Side-chain replacements in a nanobody directed at a bacterial HMA domain

An arginine on a β-strand, offering both a positive charge and a long aliphatic stem, is the most distinctive residue of the site examined here. It belongs to the target, a bacterial HMA domain-containing protein, on a surface where strands lie beside a helix rich in acidic and basic side chains.

The target sequence is: MSIKIKVNGMSCGHCKDRVEKGLAQLSGVKAVRVDLKAGTAEVEGDVTDDTLRTAIDDLGYTYGGHV

The binder is a nanobody, whose starting sequence is: EVQLLESGGGLVQAGDSLRLSCAASGRTDIIYAMGWFRQAPGKEREFVAAITSSDDSTYYADSVKGRFTISRDNAKNTVYLQMNSLKPEDTAIYYCAADPWYRATPSFGEDAFDYWGQGTQVTVSS

Computed backbone of the complex, before any changes:
């Protein structure tokens, strides 16, 4: 039920909050955890890679695939 | 990488009050909710109360509503459980727990919490 993705371009503390809130708004997403040090987002819920990629791009970051 | 340390447990009489504390250390920046669970001998661990770090919203099990109050000290990454009008049924080991996940809909099942303290004993004699 969870997927971990790479998110490139998260360079500041506010980036964590932006990504967490942005992904949590997506339909089917129940929980989000961003690790700025690893450059990853872990997403719990029923969501597609295409939806995640689009959301990450819309936030201004680069989708780096599954971890 | 988050450590939780409970304190404040002890032996009291029915009707007394007691305040538990839970200090978080380590990567406290990743904590989105903290709360308390309890486990009486021979019973399942049950949810007691939780508070979210984003807006200090509080949540309580029905069995403690009106008697227990959870609060947070922003400066110290510490939560408190004020327990008033204690009953023998409140006797348990009380565990502090932390949820590192941002959730649009709060969840207070035991599985939602990744980090746990070692517990502090509260005993209420009649």
């Amino acid at each position: 039920m969870s997927i971990k993705i790479k998110v490139n371009g998260m360079s500041c503390g506010h980036c964590k909050d932006r990504v967490e809130k942005g992904l949590a708004q997506l339909s089917g997403v129940k929980a989000v955890r961003v690790d700025l040090k690893a450059g990853t987002a872990e997403v719990e819920g029923d969501v597609t890679d295409d939806t995640l990629r689009t959301a990450i791009d819309d936030l201004g970051y680069t989708y780096g695939g599954h971890v | 990488e988050v450590q939780l340390l409970e304190s404040g447990g002890g032996l009291v009489q029915a009707g007394d009050s007691l305040r538990l504390s839970c200090a978080a250390s380590g990567r406290t920046d990743i904590i989105y909710a903290m709360g308390w669970f309890r486990q009486a001998p021979g019973k399942e661990r049950e949810f007691v109360a939780a508070i979210t770090s984003s807006d200090d919203s509080t949540y309580y099990a029905d069995s403690v509503k009106g008697r227990f109050t959870i609060s947070r000290d922003n400066a110290k990454n510490t939560v408190y459980l004020q327990m008033n009008s204690l009953k023998p049924e409140d006797t348990a080991i009380y565990y502090c727990a932390a949820d590192p996940w941002y959730r649009a809909t709060p969840s207070f099942g035991e599985d939602a919490f990744d980090y746990w303290g070692q517990g502090t004993q509260v005993t209420v004699s009649s």

Structures and outcomes alike are computed, with no laboratory measurement behind them. Residues are numbered sequentially along each chain, without an antibody numbering scheme. Every replacement is in the binder, and each variant is compared with the parent sequence, meaning the best design up to that point.

In the starting model, the binder's CDR3 lays Trp101 across target Ala31, Val32, Arg33 and Glu42. Binder Tyr102 lies against the helix, and binder Arg103 against target Ala31. From CDR1, Tyr32 hydrogen-bonds to target Glu20, while Arg27 sits near the like charge of target Lys37.

With D29H+Y102Q in place, the target is predicted to be engaged less well than by the parent sequence. In the parent, CDR1 Asp29 only grazes target Lys16, whereas Tyr102 rests on target Glu20, Lys21 and Ala24 and shares a backbone hydrogen bond with target Val32. The variant cannot be placed reliably, so loss of the ring's packing is only a possible cause.

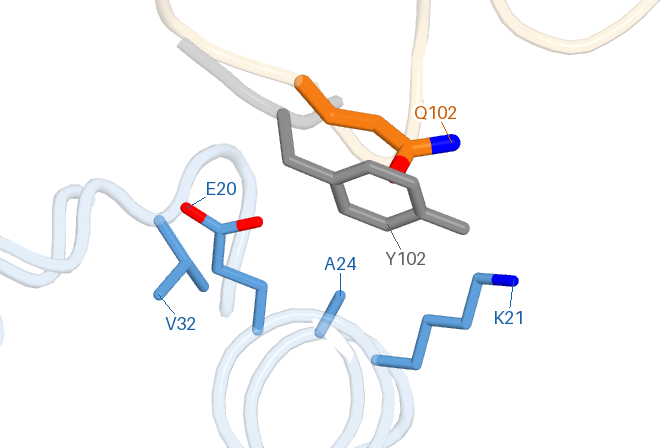
Y102Q is overlaid on the parent's pose, with the old side chain gray, the new one orange, and target Glu20, Lys21, Ala24 and Val32 blue. Here and below, any dashes link polar atoms that lie close in one sampled model; the description keeps to bonds found in a majority of the models.

Y102W+A104N gives a worse predicted binder. It enlarges the ring facing the helix and puts a polar amide in place of CDR3 Ala104, which lightly brushes target Ala24 and Lys30. No dependable pose emerges, and neither replacement can be blamed individually.

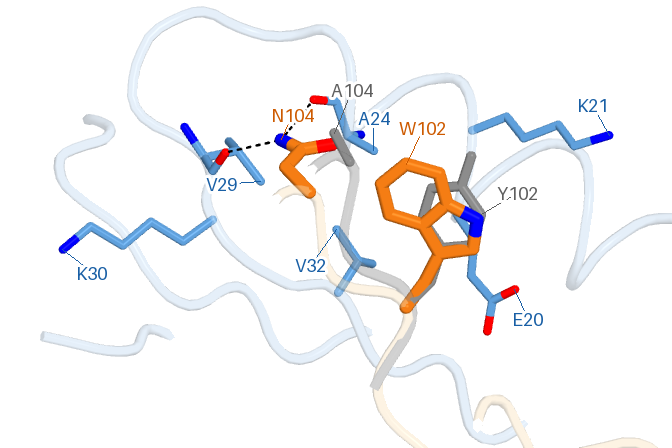
Y102W+A104N is shown with target Glu20, Lys21, Ala24, Val29, Lys30 and Val32.

As far as predicted binding goes, I30F+Y32K+Y102R is neutral. In CDR1, Phe30 reaches target Asp35, where isoleucine only skimmed target Lys16, and Lys32 forms a salt bridge with target Glu20 but approaches the like charge of Lys16. Binder Arg102 pairs with target Asp17, though near target Lys21. Gains and costs may cancel, and the starting sequence remains the parent.

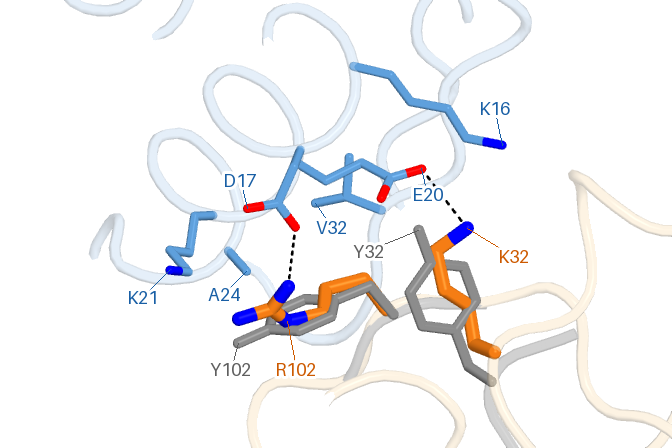
Y32K+Y102R is shown with target Lys16, Asp17, Glu20, Lys21, Ala24 and Val32.

Modelling Y32D+Y102L+R103F suggests poorer binding to the target. An acid replaces the tyrosine that bonded to target Glu20, leucine replaces the ring on the helix, and phenylalanine replaces the arginine beside target Ala31. Without a trustworthy pose, the contacts cannot say which matters.

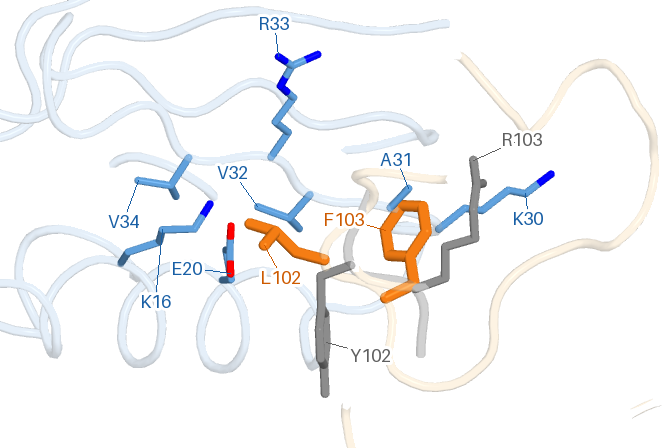
Y102L+R103F is overlaid on the parent's pose, near target residues including Glu20, Lys30, Ala31 and Val32.

I30M amounts to a large predicted improvement. Where the binder's isoleucine made only glancing contact with target Lys16, methionine lies along target Arg33, Val34 and Asp35. Its unbranched, flexible side chain probably reaches a stretch of strand that β-branched isoleucine cannot. This variant becomes the parent sequence.

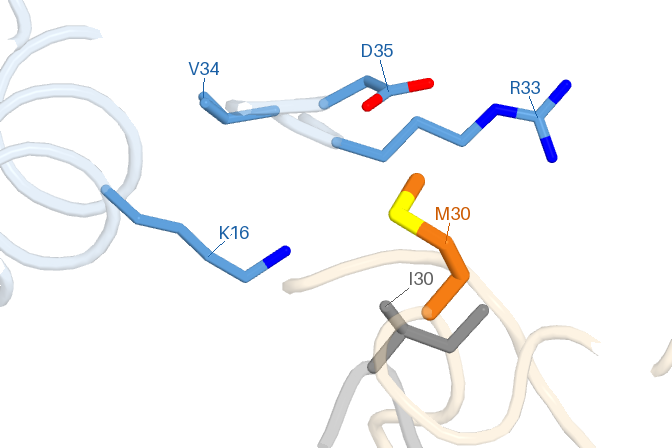
I30M is shown with target Lys16, Arg33, Val34 and Asp35.

Under the Y32W variant, interaction with the target is expected to be essentially unaffected. Binder Tyr32 now touches and hydrogen-bonds to both target Lys16 and Glu20, while tryptophan keeps no steady contact. The tyrosine's bonds therefore seem to add little net benefit, perhaps because water serves these charged groups about as well. The replacement is not kept.

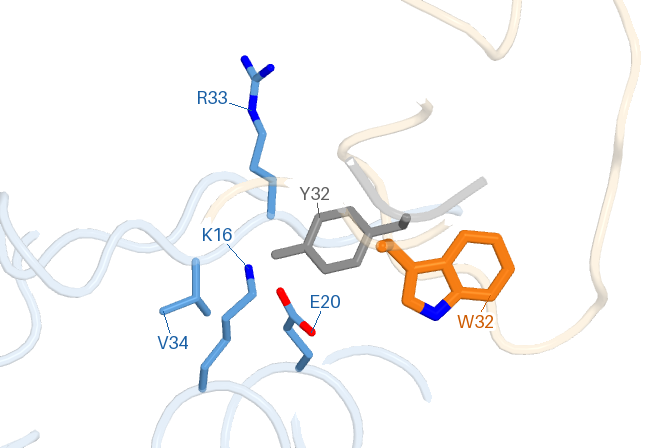
Y32W is shown with target Lys16, Glu20, Arg33 and Val34.

With Y102R in place, the target is predicted to be engaged better than by the parent sequence. Arginine gives up target Ala24 but preserves the packing against target Glu20 and Lys21 and the backbone bond to target Val32. It also adds a salt bridge to target Asp17, which plausibly outweighs the nearby positive charge of Lys21. Elsewhere, binder Ala104 gains packing and a backbone bond with target Lys30, and binder Arg27 meets target Lys37, while binder Tyr32 releases target Glu20 and binder Met30 leaves target Arg33. Y102R is carried forward.

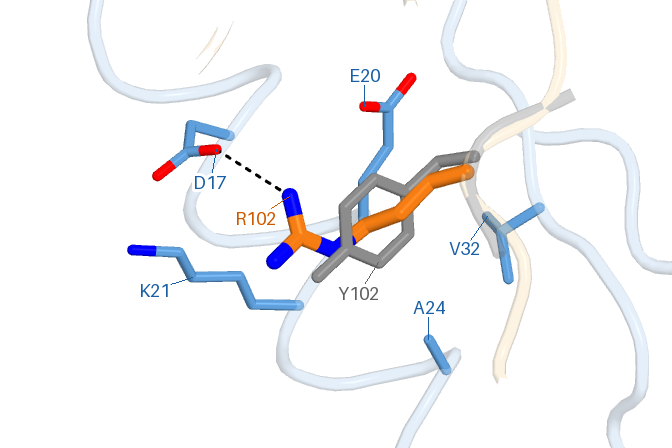
Y102R is shown with target Asp17, Glu20, Lys21, Ala24 and Val32.

Y32E+P100T+A104V yields a better predicted binder. Binder Glu32, replacing a tyrosine that no longer holds a steady contact, forms a salt bridge with target Lys16 despite lying near target Glu20. In CDR3, Thr100 hydrogen-bonds to target Arg33, which proline scarcely touched, and Val104 adds target Ala24 to the existing contacts with target Lys30. Binder Arg102 also gains a salt bridge to target Glu20, and binder Met30 regains target Arg33. This comparison cannot divide the credit, and all three replacements enter the parent sequence.

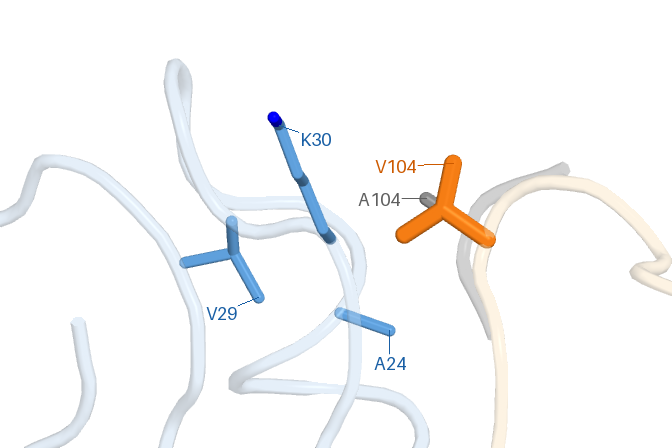
A104V is shown with target Ala24, Val29 and Lys30.

For predicted binding to the target, E32K is strongly detrimental. The charge reversal trades a salt bridge with target Lys16 for one with target Glu20 and leaves a positive group beside Lys16. Binder Arg102 loses its own bridge to Glu20, and binder Trp101 loses target Glu44. The lysine probably both repels Lys16 and competes with Arg102. Its apparent harmlessness in I30F+Y32K+Y102R is compatible with this, since there it displaced no salt bridge and the other replacements could have masked a cost.

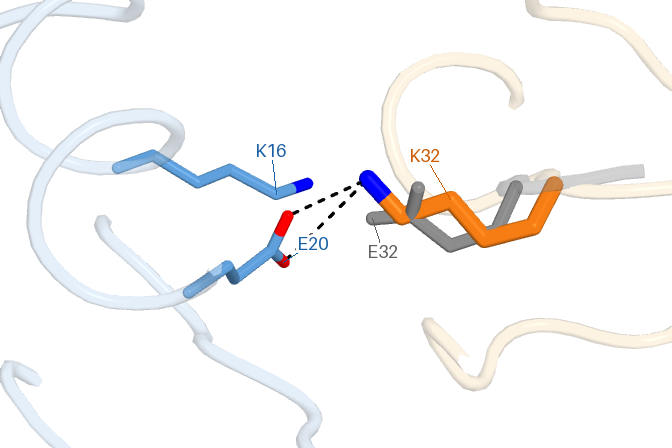
E32K is shown with target Lys16 and Glu20.

Evaluating W101Y+R103K+V104L suggests far poorer predicted binding. In the parent, Trp101 spans target Ala31, Val32, Arg33, Glu42 and Glu44, Val104 fits against target Ala24 and Lys30, and Arg103 makes only marginal contact. The variant has no reliable pose to explain the loss, but it shows that conservative-looking replacements can be costly together.

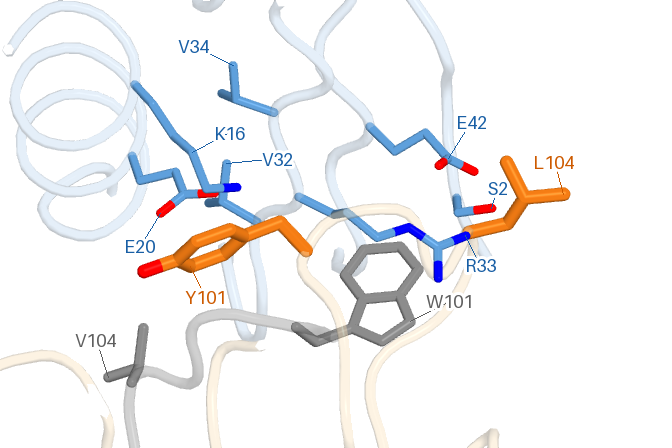
W101Y+V104L is overlaid on the parent's pose, near target residues including Val32, Arg33, Val34 and Glu42.

T52S is, in sum, a neutral change in the prediction. Neither threonine nor serine at this CDR2 position holds a lasting contact with the target, so the missing methyl group presumably matters little. The parent keeps threonine.

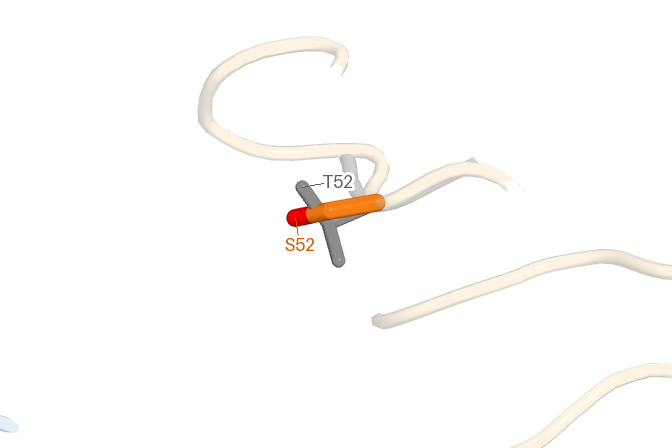
T52S is shown with no target residue close enough to be drawn.

Under W101Y+R102H+V104D, interaction with the target is expected to be strongly disfavoured. The ring covering the strands shrinks, the arginine bridging target Asp17 and Glu20 becomes a shorter, mostly uncharged histidine, and a carboxylate replaces the valine against target Ala24. Each is a plausible cost, but the modelled complex is too uncertain to distinguish them.

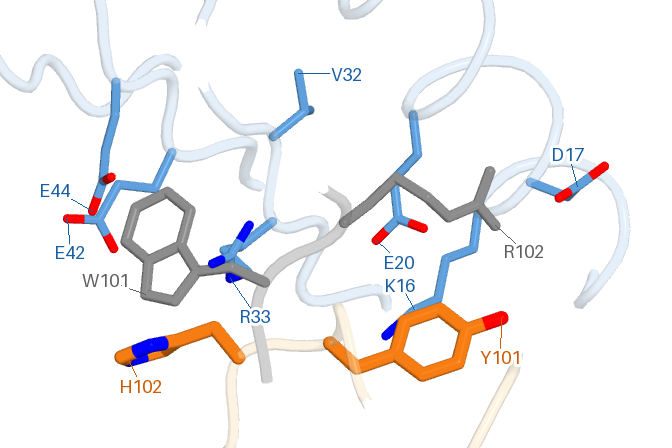
W101Y+R102H is shown with target Lys16, Asp17, Glu20, Val32, Arg33, Glu42 and Glu44.

With W101F alone, the target is predicted to be engaged less well than by the parent sequence. Phenylalanine meets the same target residues as tryptophan, so the identity of the contacts does not explain the decline. The larger indole may simply cover the strands more completely, which would also fit the poor results of both variants carrying tyrosine here.

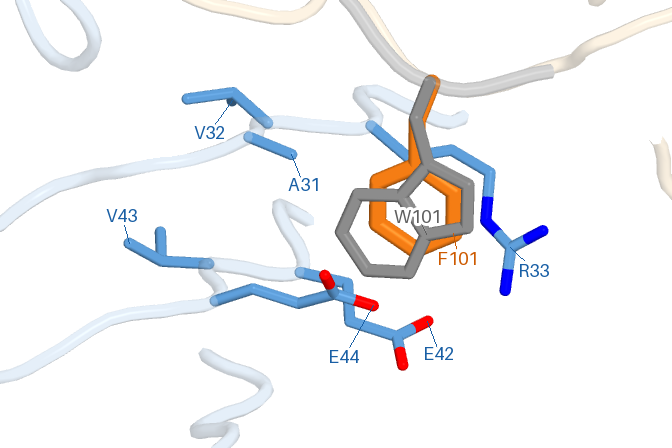
W101F is shown with target Ala31, Val32, Arg33, Glu42, Val43 and Glu44.

E110V+D114Q produces a better predicted binder. CDR3 position 110 has no steady target contact before or after, and glutamine at 114 gives up the aspartate's salt bridge to target Arg33. The contacts thus do not account for the gain. Removing two negative charges might alter the loop's conformation or the overall electrostatics, but this is conjecture. Both replacements are carried forward.

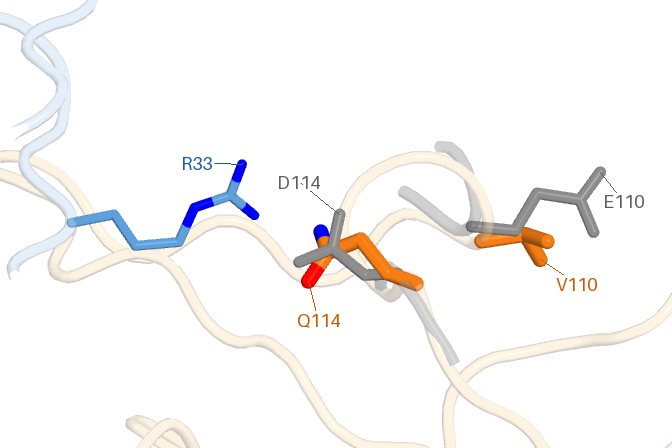
E110V+D114Q is shown with target Arg33.

As far as modelled binding goes, V104L is detrimental. Leucine retains the backbone bond to target Lys30 but loses valine's packing against that residue and target Ala24, and a new contact between binder Trp101 and target Val43 does not compensate. The spot appears to suit a compact nonpolar side chain, and valine stays.

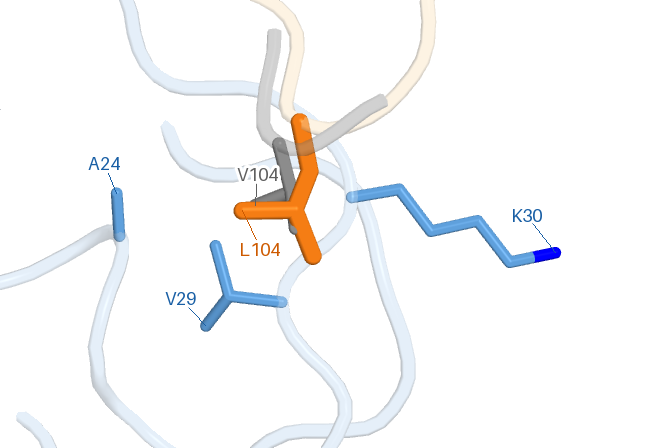
V104L is shown with target Ala24, Val29 and Lys30.

Modelling T100P, a return to the starting residue, suggests poorer binding to the target. Proline cannot make threonine's hydrogen bond and only brushes target Arg33, with which binder Met30 also loses contact. This isolates position 100 and supports a contribution from threonine, perhaps through holding the target's arginine where the methionine can rest against it.

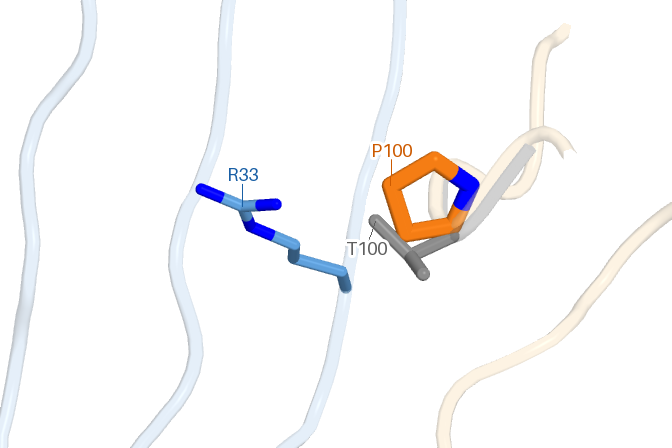
T100P is shown with target Arg33.

The best design overall therefore carries I30M+Y32E+P100T+Y102R+A104V+E110V+D114Q. It is predicted to bind far better than the starting nanobody, and its interface is modelled with confidence.

Its sequence is: EVQLLESGGGLVQAGDSLRLSCAASGRTDMIEAMGWFRQAPGKEREFVAAITSSDDSTYYADSVKGRFTISRDNAKNTVYLQMNSLKPEDTAIYYCAADTWRRVTPSFGVDAFQYWGQGTQVTVSS

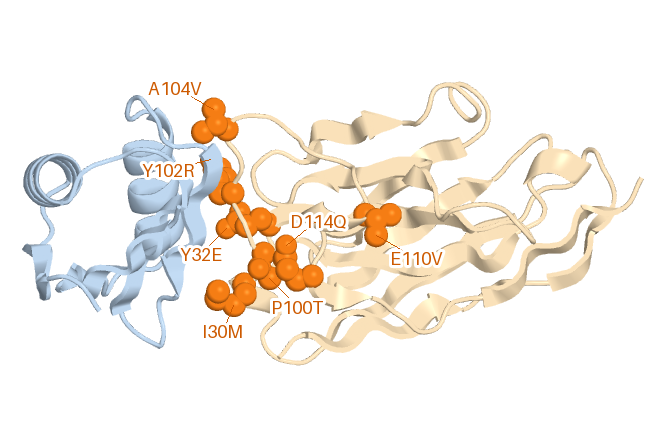
The whole final complex is shown with the target pale blue, the binder pale orange, and the side chains that differ from the start as orange spheres.

The predictions favour a binder that engages the strands and the helix together, chiefly through CDR3. On the strands, they favour a broad tryptophan at binder position 101, a threonine at 100 that hydrogen-bonds to target Arg33, and a flexible methionine at 30 lying against target Arg33 and Asp35. At the helix, they favour complementary charges, with arginine at 102 for target Asp17 and Glu20 and glutamate at 32 for target Lys16. A compact valine at 104 fits against target Ala24 and Lys30, and the binder's backbone at 102 and 104 bonds to target Val32 and Lys30, respectively. Binder Glu32 and Val104 each outperform an alternative, although neither is tested alone against its starting residue. Uncharged residues at 110 and 114 are favoured as a pair, for reasons the contacts leave open.

The predictions argue against lysine in place of glutamate at binder position 32, a smaller ring at 101, proline at 100 and the longer leucine at 104. Glutamine, tryptophan, leucine and histidine at 102, and asparagine and aspartate at 104, also warrant caution, although they appear only alongside other replacements.